Biochemist: The target is the bacterial arsenical resistance operon repressor ArsD: MKKILIYDPAMCCASGVCGPEVDPLLPRFAGMLAQLEGQGVEVERYNLAQQPIAFAQNTDVRAVLEKEGPEALPLIYIDGELVMQGRYPEMEERGAWVKQARQATAEISSE

The starting design is a 92-residue minibinder: HAALAFLILLIKMIVRLFFRHHRRHRAAAGQAGEEAQDLADERRIENALIRFARGEAESAREEINSERLSPENRRPAREMLRNVEELKDYLQ

Computed backbone of the complex, before any changes:
């Protein structure tokens, strides 16, 4: 895993964690992204309210939104492939992505 | 025509999802009593931004800068208009 790209719904701040949090997946997702960054993964994240042009500039994102509407967000890409839409990863999925990134790093180091 | 439809789609998504998320955080902070004003402001902002998209820029700016909006929604409304204006220019 070299890069994860996230197109978030409209939120009051970049991570969606803007004060007392009622959705526990958002802070857990932010924690997963920090772990991935610590493993050398490039993390790129766009908020629809703050960076709507980024959504229009990605023709795949634009097509998904035109076809499926607002419930398609978030859109999550790993290495250019859409891997999840309409929800954030649960605990098992987060663990799998962190493990996938560690395995890529371990393979490089073990040459 | 297709560009206008997509712009309006994004406007609706920006406004409705922002205020859905914003209300959740305000309720958690003990400020849920302002819900009626937030619903009215959401409707005002969405309608103004859609009119902006359709070319009614002057009336849209007047509504966005209106004192009818609650103080805490005025800056977010102006930011949304700025971002929508840039998006409209990009899609043209």
């Amino acid at each position: 895993m070299k890069k994860i790209l996230i197109y978030d719904p409209a939120m009051c701040c970049a991570s969606g964690v803007c004060g007392p949090e009622v959705d526990p997946l958002l802070p857990r997702f932010a924690g997963m992204l920090a772990q991935l960054e610590g493993q050398g993964v490039e993390v790129e994240r766009y908020n629809l309210a703050q960076q709507p042009i980024a959504f229009a500039q990605n023709t795949d994102v634009r097509a998904v939104l035109e076809k499926e509407g607002p419930e398609a967000l978030p859109l999550i890409y790993i290495d250019g492939e859409l891997v999840m839409q309409g929800r954030y990863p649960e605990m098992e999925e987060r663990g799998a992505w962190v493990k996938q990134a560690r395995q890529a790093t371990a393979e490089i180091s073990s040459e | 025509h297709a560009a206008l439809a997509f712009l309006i789609l994004l406007i609706k998504m920006i406004v409705r999802l922002f205020f859905r998320h914003h209300r959740r955080h305000r309720a958690a902070a003990g400020q849920a009593g302002e819900e009626a004003q937030d619903l009215a402001d959401e409707r005002r902002i969405e309608n103004a931004l859609i009119r902006f998209a359709r070319g009614e820029a002057e009336s849209a700016r007047e509504e966005i800068n209106s004192e009818r909006l609650s103080p805490e929604n005025r800056r977010p409304a102006r930011e949304m208009l700025r971002n929508v204006e840039e998006l409209k220019d990009y899609l043209q």

Structural biologist: All structures and outcomes here are computed predictions, untested by experiment.

Biochemist: In binder helix 4, N83 hydrogen-bonds to the target's A49 backbone and, with L87 and Y90, covers target P52, I53, A56 and Q57. Binder E86 grazes I53. Is the N83L, E86A, L87T, Y90Q variant an improvement?

Structural biologist: No, it's a large predicted step backward, with no reliable bound arrangement. Losing a hydrogen bond while making nonpolar packing residues polar probably undermines this patch.

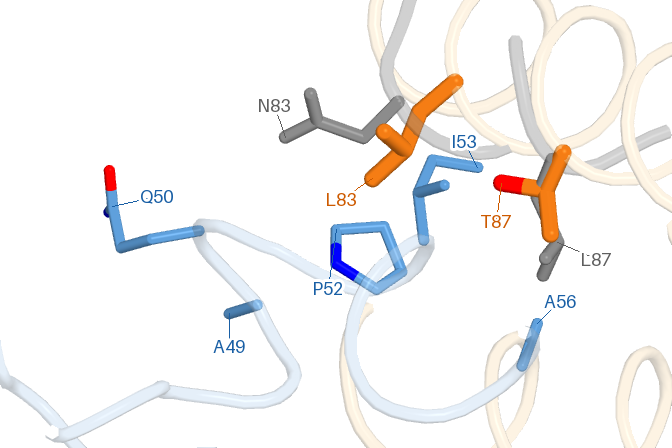
N83L and L87T near target A49, P52 and I53, with old side chains gray, new ones orange and target residues blue. Throughout, dashed lines are the polar contacts of just the one model drawn; the text goes by what most predictions agree on, which may be fewer bonds.

Biochemist: Binder L17, in helix 1, rests against target P9, A10 and P70. Give me a call on L17Q: keep, cut, or indifferent?

Structural biologist: Keep; predicted binding improves greatly, making this the parent for further substitutions. Glutamine still meets P9 and A10 and hydrogen-bonds to the A10 and P70 backbones. Its amide likely satisfies polar groups that leucine could only cover.

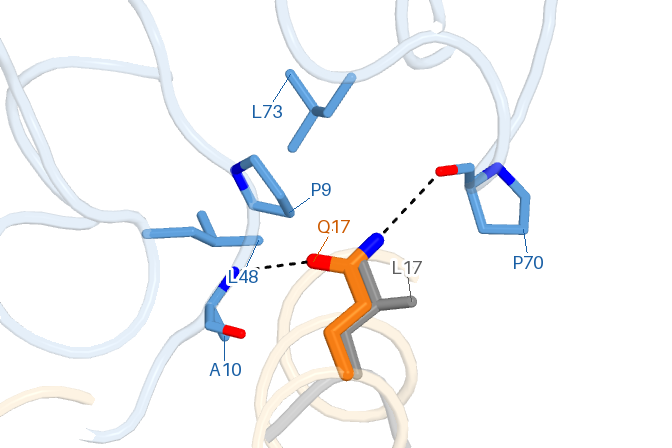
L17Q beside target P9, A10 and P70.

Biochemist: In helix 1, A2 grazes target R62, L9 contacts target L65, and R20 forms a salt bridge with target E71. Good or bad for binding: A2W, L9K and R20H?

Structural biologist: Very bad, by prediction. Tryptophan lies against R62, but lysine only brushes target E66 and the salt bridge disappears. Binder F6 and M13 also lose some packing. Disturbing this nonpolar patch may be the problem, though no substitution is isolated.

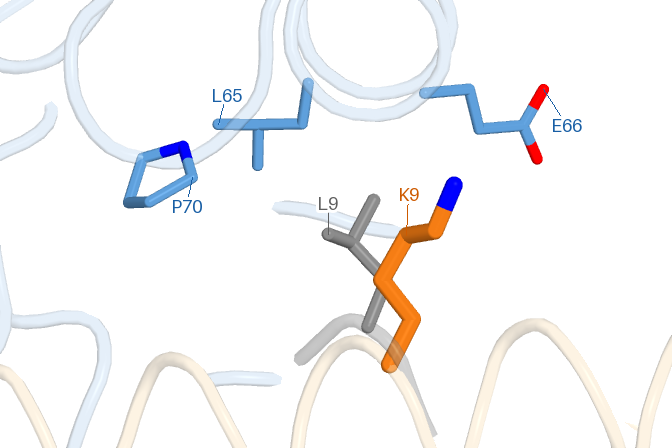
L9K near target L65, E66 and P70.

Biochemist: Binder A2 and E86 skim target R62 and I53 respectively, while L7 has no lasting contact. Does A2P, L7M, E86R improve on the parent?

Structural biologist: No, it's predicted to be on par. All three positions stay peripheral. Binder R20 loses its salt bridge here too, suggesting that it matters little.

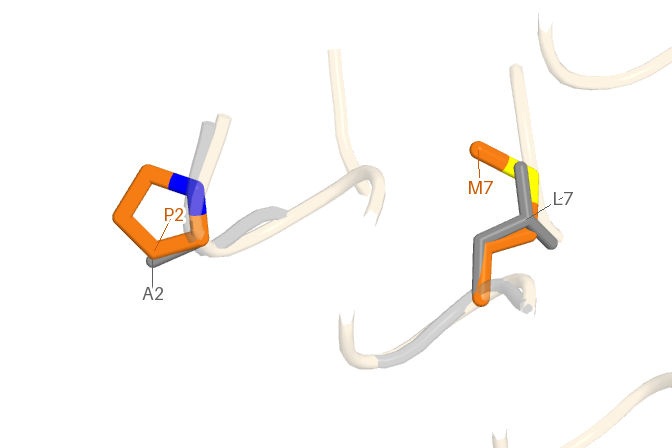
A2P and L7M, with no target residue close enough to draw.

Biochemist: H22, in helix 1, makes no regular contact with ArsD. Keep, cut, or indifferent on H22R?

Structural biologist: Indifferent; modelled binding is flat, so the parent stays. Arginine just reaches target C12, whose backbone gains a hydrogen bond from binder H21, while binder L9 leaves target L65. These shifts may cancel.

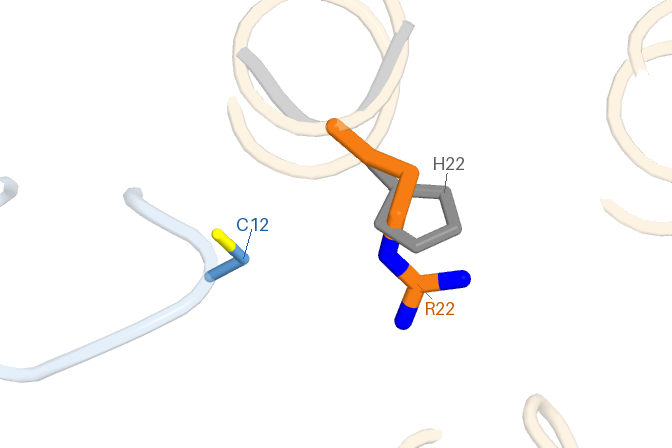
H22R near target C12.

Biochemist: Binder F18 lies against target M11 and C12, while H22 and helix 4's M80 lack steady partners. Good or bad: F18Y, H22R and M80F?

Structural biologist: Good, in the prediction, and all three carry forward. Tyrosine keeps the same partners, phenylalanine grazes target A49, and arginine has no lasting contact. Binder E86 settles against target I53, although Q17's bond to target P70 and R20's salt bridge go. A bulkier residue 80 might reseat helix 4, but the credit belongs to the group.

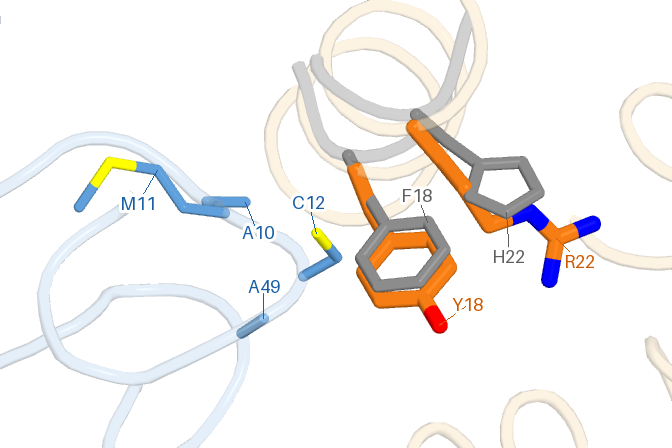
F18Y and H22R near target M11 and C12.

Biochemist: I45, in binder helix 2, sits off the interface. Is I45V an improvement?

Structural biologist: No, predicted binding is level. Valine doesn't engage the target either, so the smaller side chain probably goes unnoticed.

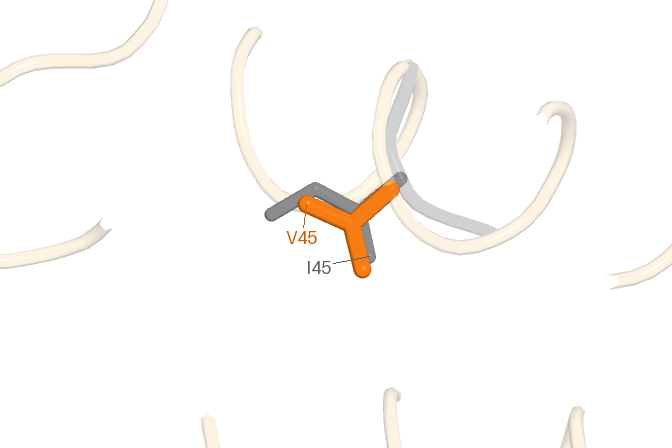
I45V, with no target residue nearby.

Biochemist: Binder F6 nestles among target A56, R62, L65 and E66. Binder Y90 covers target I53, A56 and Q57, and its neighbour L91 skims A56 and R62. Your call on F6M, Y90M and L91V?

Structural biologist: Cut; predicted binding worsens sharply. M6 retains only R62 and E66, M90 keeps tyrosine's partners, and V91 falls out of contact. Flexible methionines may fill these surfaces less well than flat rings, with the clearest loss of contact at position 6.

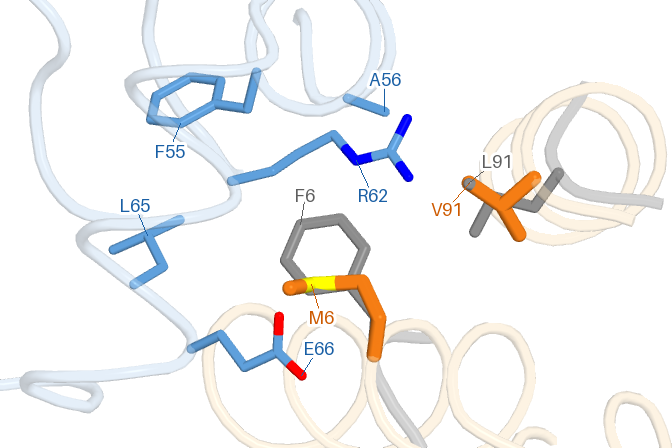
F6M and L91V near target A56, R62, L65 and E66.

Biochemist: R61, in binder helix 3, has no stable target partner. Good or bad: R61E?

Structural biologist: Neither, as modelled. Glutamate finds no partner either, so the charge reversal is presumably too remote to matter.

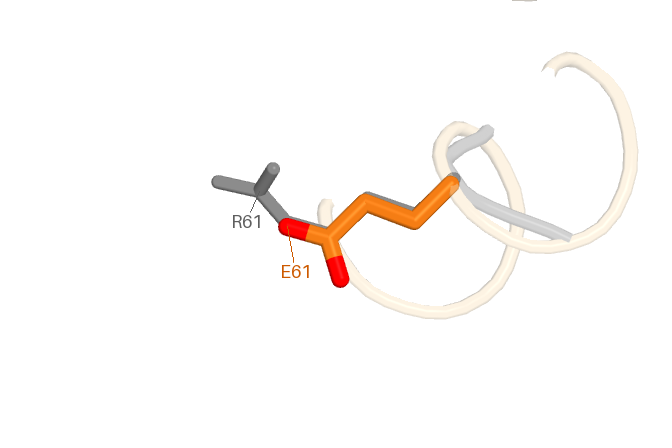
R61E, with no target residue in range.

Biochemist: Binder loop residues H1 and R68, and helix 4's P76 and D89, all lack steady target contacts. Does H1S, R68K, P76V, D89R beat the parent?

Structural biologist: Yes, it's a predicted improvement and becomes the parent. The new residues don't engage ArsD either, so contacts don't explain it. Replacing proline might steady helix 4, but that is conjecture.

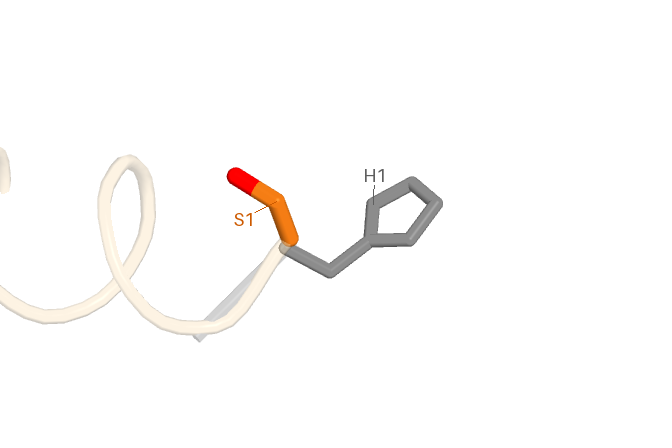
H1S, with no target residue close by.

Biochemist: Binder A3 grazes target R62, F6 occupies its patch around target A56 and L65, and R22 and E86 now meet target C12 and I53 respectively. Keep, cut, or indifferent on A3L, F6L, R22K and E86A?

Structural biologist: Cut; computed binding worsens. L3 still only grazes, L6 loses A56 and L65, K22 leaves C12, and A86 scarcely reaches I53. Leucine sheds the same contacts as methionine at position 6, suggesting that the ring is needed to span them.

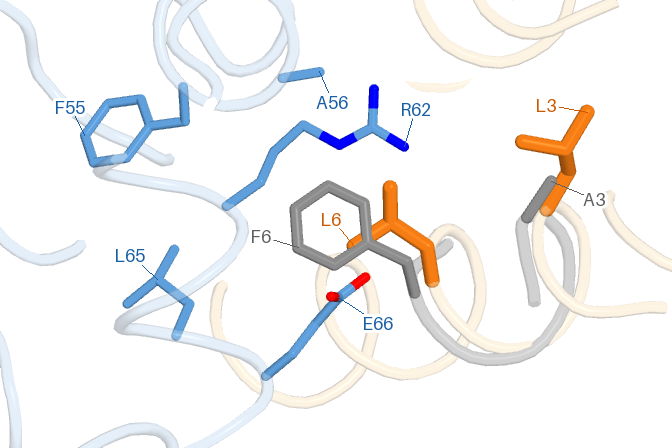
F6L and A3L near target A56, R62 and L65.

Biochemist: Binder I50, in helix 2, doesn't engage the target. Good or bad: I50V?

Structural biologist: Neither good nor bad, by prediction. Valine also stays off the interface, and the helix apparently tolerates the trim.

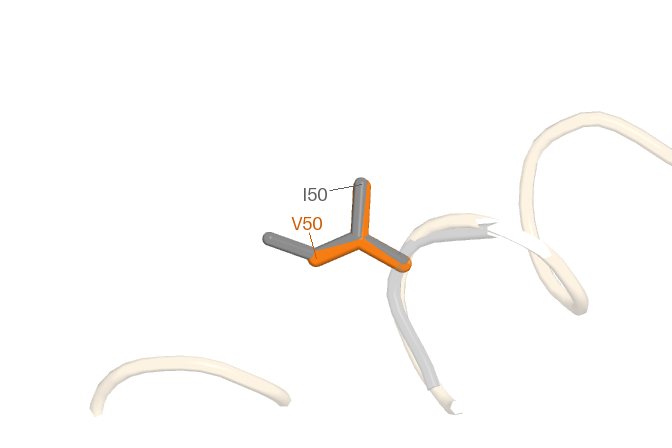
I50V, with no target residue near enough to show.

Biochemist: Binder H25 hydrogen-bonds to target E21 and the G16 and P20 backbones, and touches target C18. Binder Y18 covers target M11 and C12, while N83 and Y90 hold their original helix 4 contacts. Is Y18F, H25A, N83Q, Y90F an improvement?

Structural biologist: No, it's on par in the prediction. A25 loses those hydrogen bonds and merely skims target C18 and V22, and F18 keeps only C12. Q83 and F90 preserve their predecessors' contacts, probably because they remain an amide and a ring. Histidine's bonds are either dispensable or compensated for.

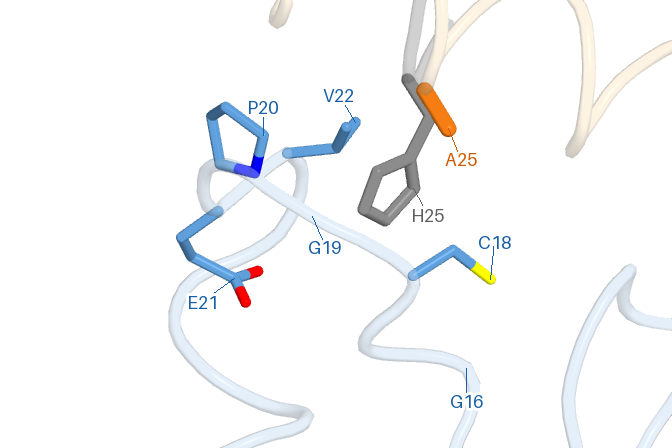
H25A beside target G16, C18, P20 and E21.

Biochemist: Binder I14 sits against target L48, A49 and P52. Binder H21 meets target M11, C12 and G16, bonding to C12's backbone, while binder A3 and L10 make only glancing contacts. Your call on A3L, L10V, I14L and H21Y?

Structural biologist: Cut; expected binding falls steeply. L14 retains only A49, and Y21 only M11, without the hydrogen bond. L3 and V10 remain marginal. Isoleucine's branching and histidine's compact polar ring likely fit better, though their effects can't be separated.

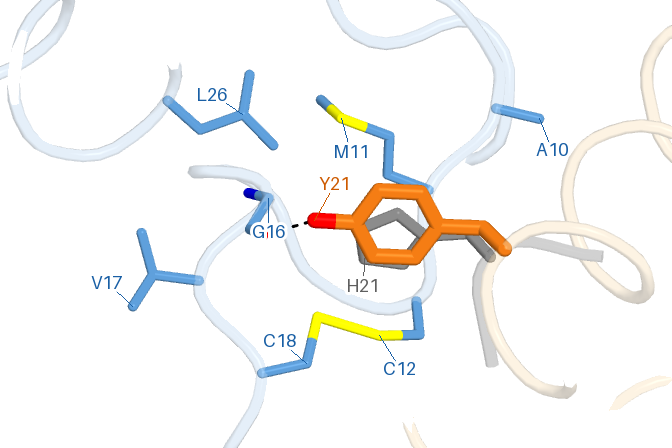
H21Y beside target M11, C12 and G16.

Biochemist: Binder L9 touches target L65, while Y18, R22 and H25 line the target loop from M11 to E21. Good or bad: L9I, Y18L, R22Q and H25F?

Structural biologist: Bad, by a wide predicted margin. I9 only brushes target E66 and Q22 disengages, though L18 keeps its partners and adds target A49. F25 shifts onto target G19 and P20 without hydrogen bonds. Binder I14 also loses target P52, and H21 its backbone bond. Since the variant with alanine at 25 holds level, phenylalanine's bulk or the accompanying substitutions seem likelier causes than losing histidine.

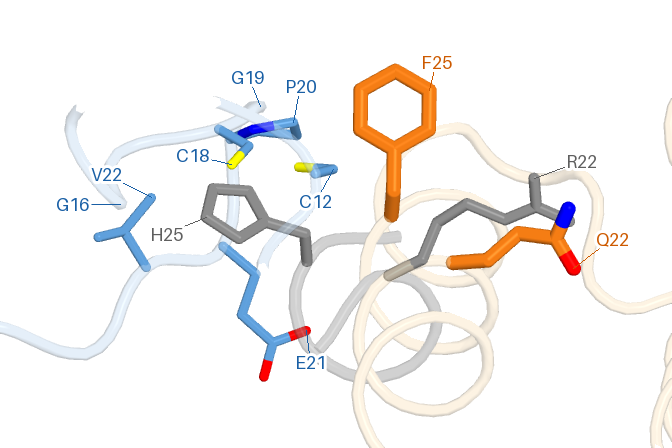
H25F and R22Q near target C12, G19 and P20.

Biochemist: M13, in helix 1, tucks against target L48, P70 and L73. Is M13F an improvement?

Structural biologist: No, it's a predicted step backward. The ring keeps P70 but trades L48 and L73 for target L65 and G69, and binder L9 loses L65. Flexible methionine probably enters a recess that a rigid ring cannot.

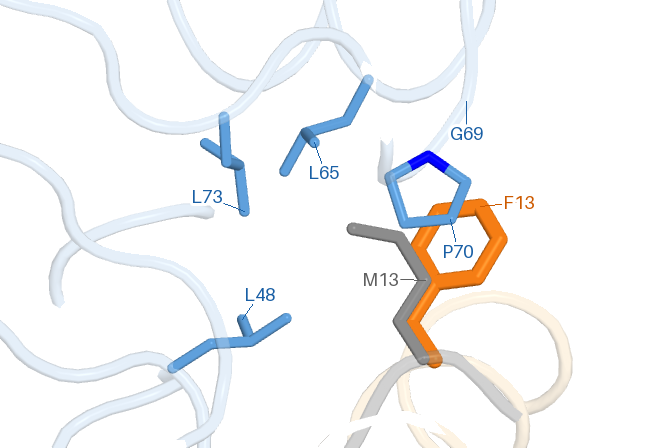
M13F among target L48, L65, G69, P70 and L73.

Biochemist: Which design comes out best overall?

Structural biologist: The one carrying H1S, L17Q, F18Y, H22R, R68K, P76V, M80F and D89R. It has a confidently modelled interface and is predicted to bind far better than the start: SAALAFLILLIKMIVRQYFRHRRRHRAAAGQAGEEAQDLADERRIENALIRFARGEAESAREEINSEKLSPENRRVAREFLRNVEELKRYLQ

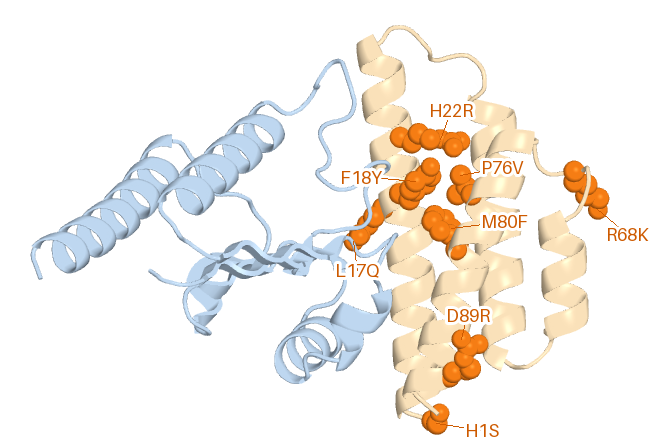
The final complex, with the target pale blue, the binder pale orange and the substituted side chains as orange spheres.

Biochemist: So what does ArsD want from a binder?

Structural biologist: The predictions favor a helix 1 that is nonpolar early and more polar further along. That means an aromatic ring at 6, leucine at 9, flexible methionine at 13 and isoleucine at 14, covering the surface around target L48 and L65. Glutamine at 17, the clearest single gain, and histidine at 21 then bond to the target's loop backbone, with an aromatic residue at 18 alongside. On helix 4, they favor an amide at 83, leucine at 87 and a ring at 90, facing target A49 through Q57.

They disfavor phenylalanine at 13 and, judging only from combined substitutions, removing the ring at 6, lysine at 9, larger rings at 21 or 25, and stripping helix 4's packing residues. Binder R20's salt bridge appears optional, as may H25's hydrogen bonds.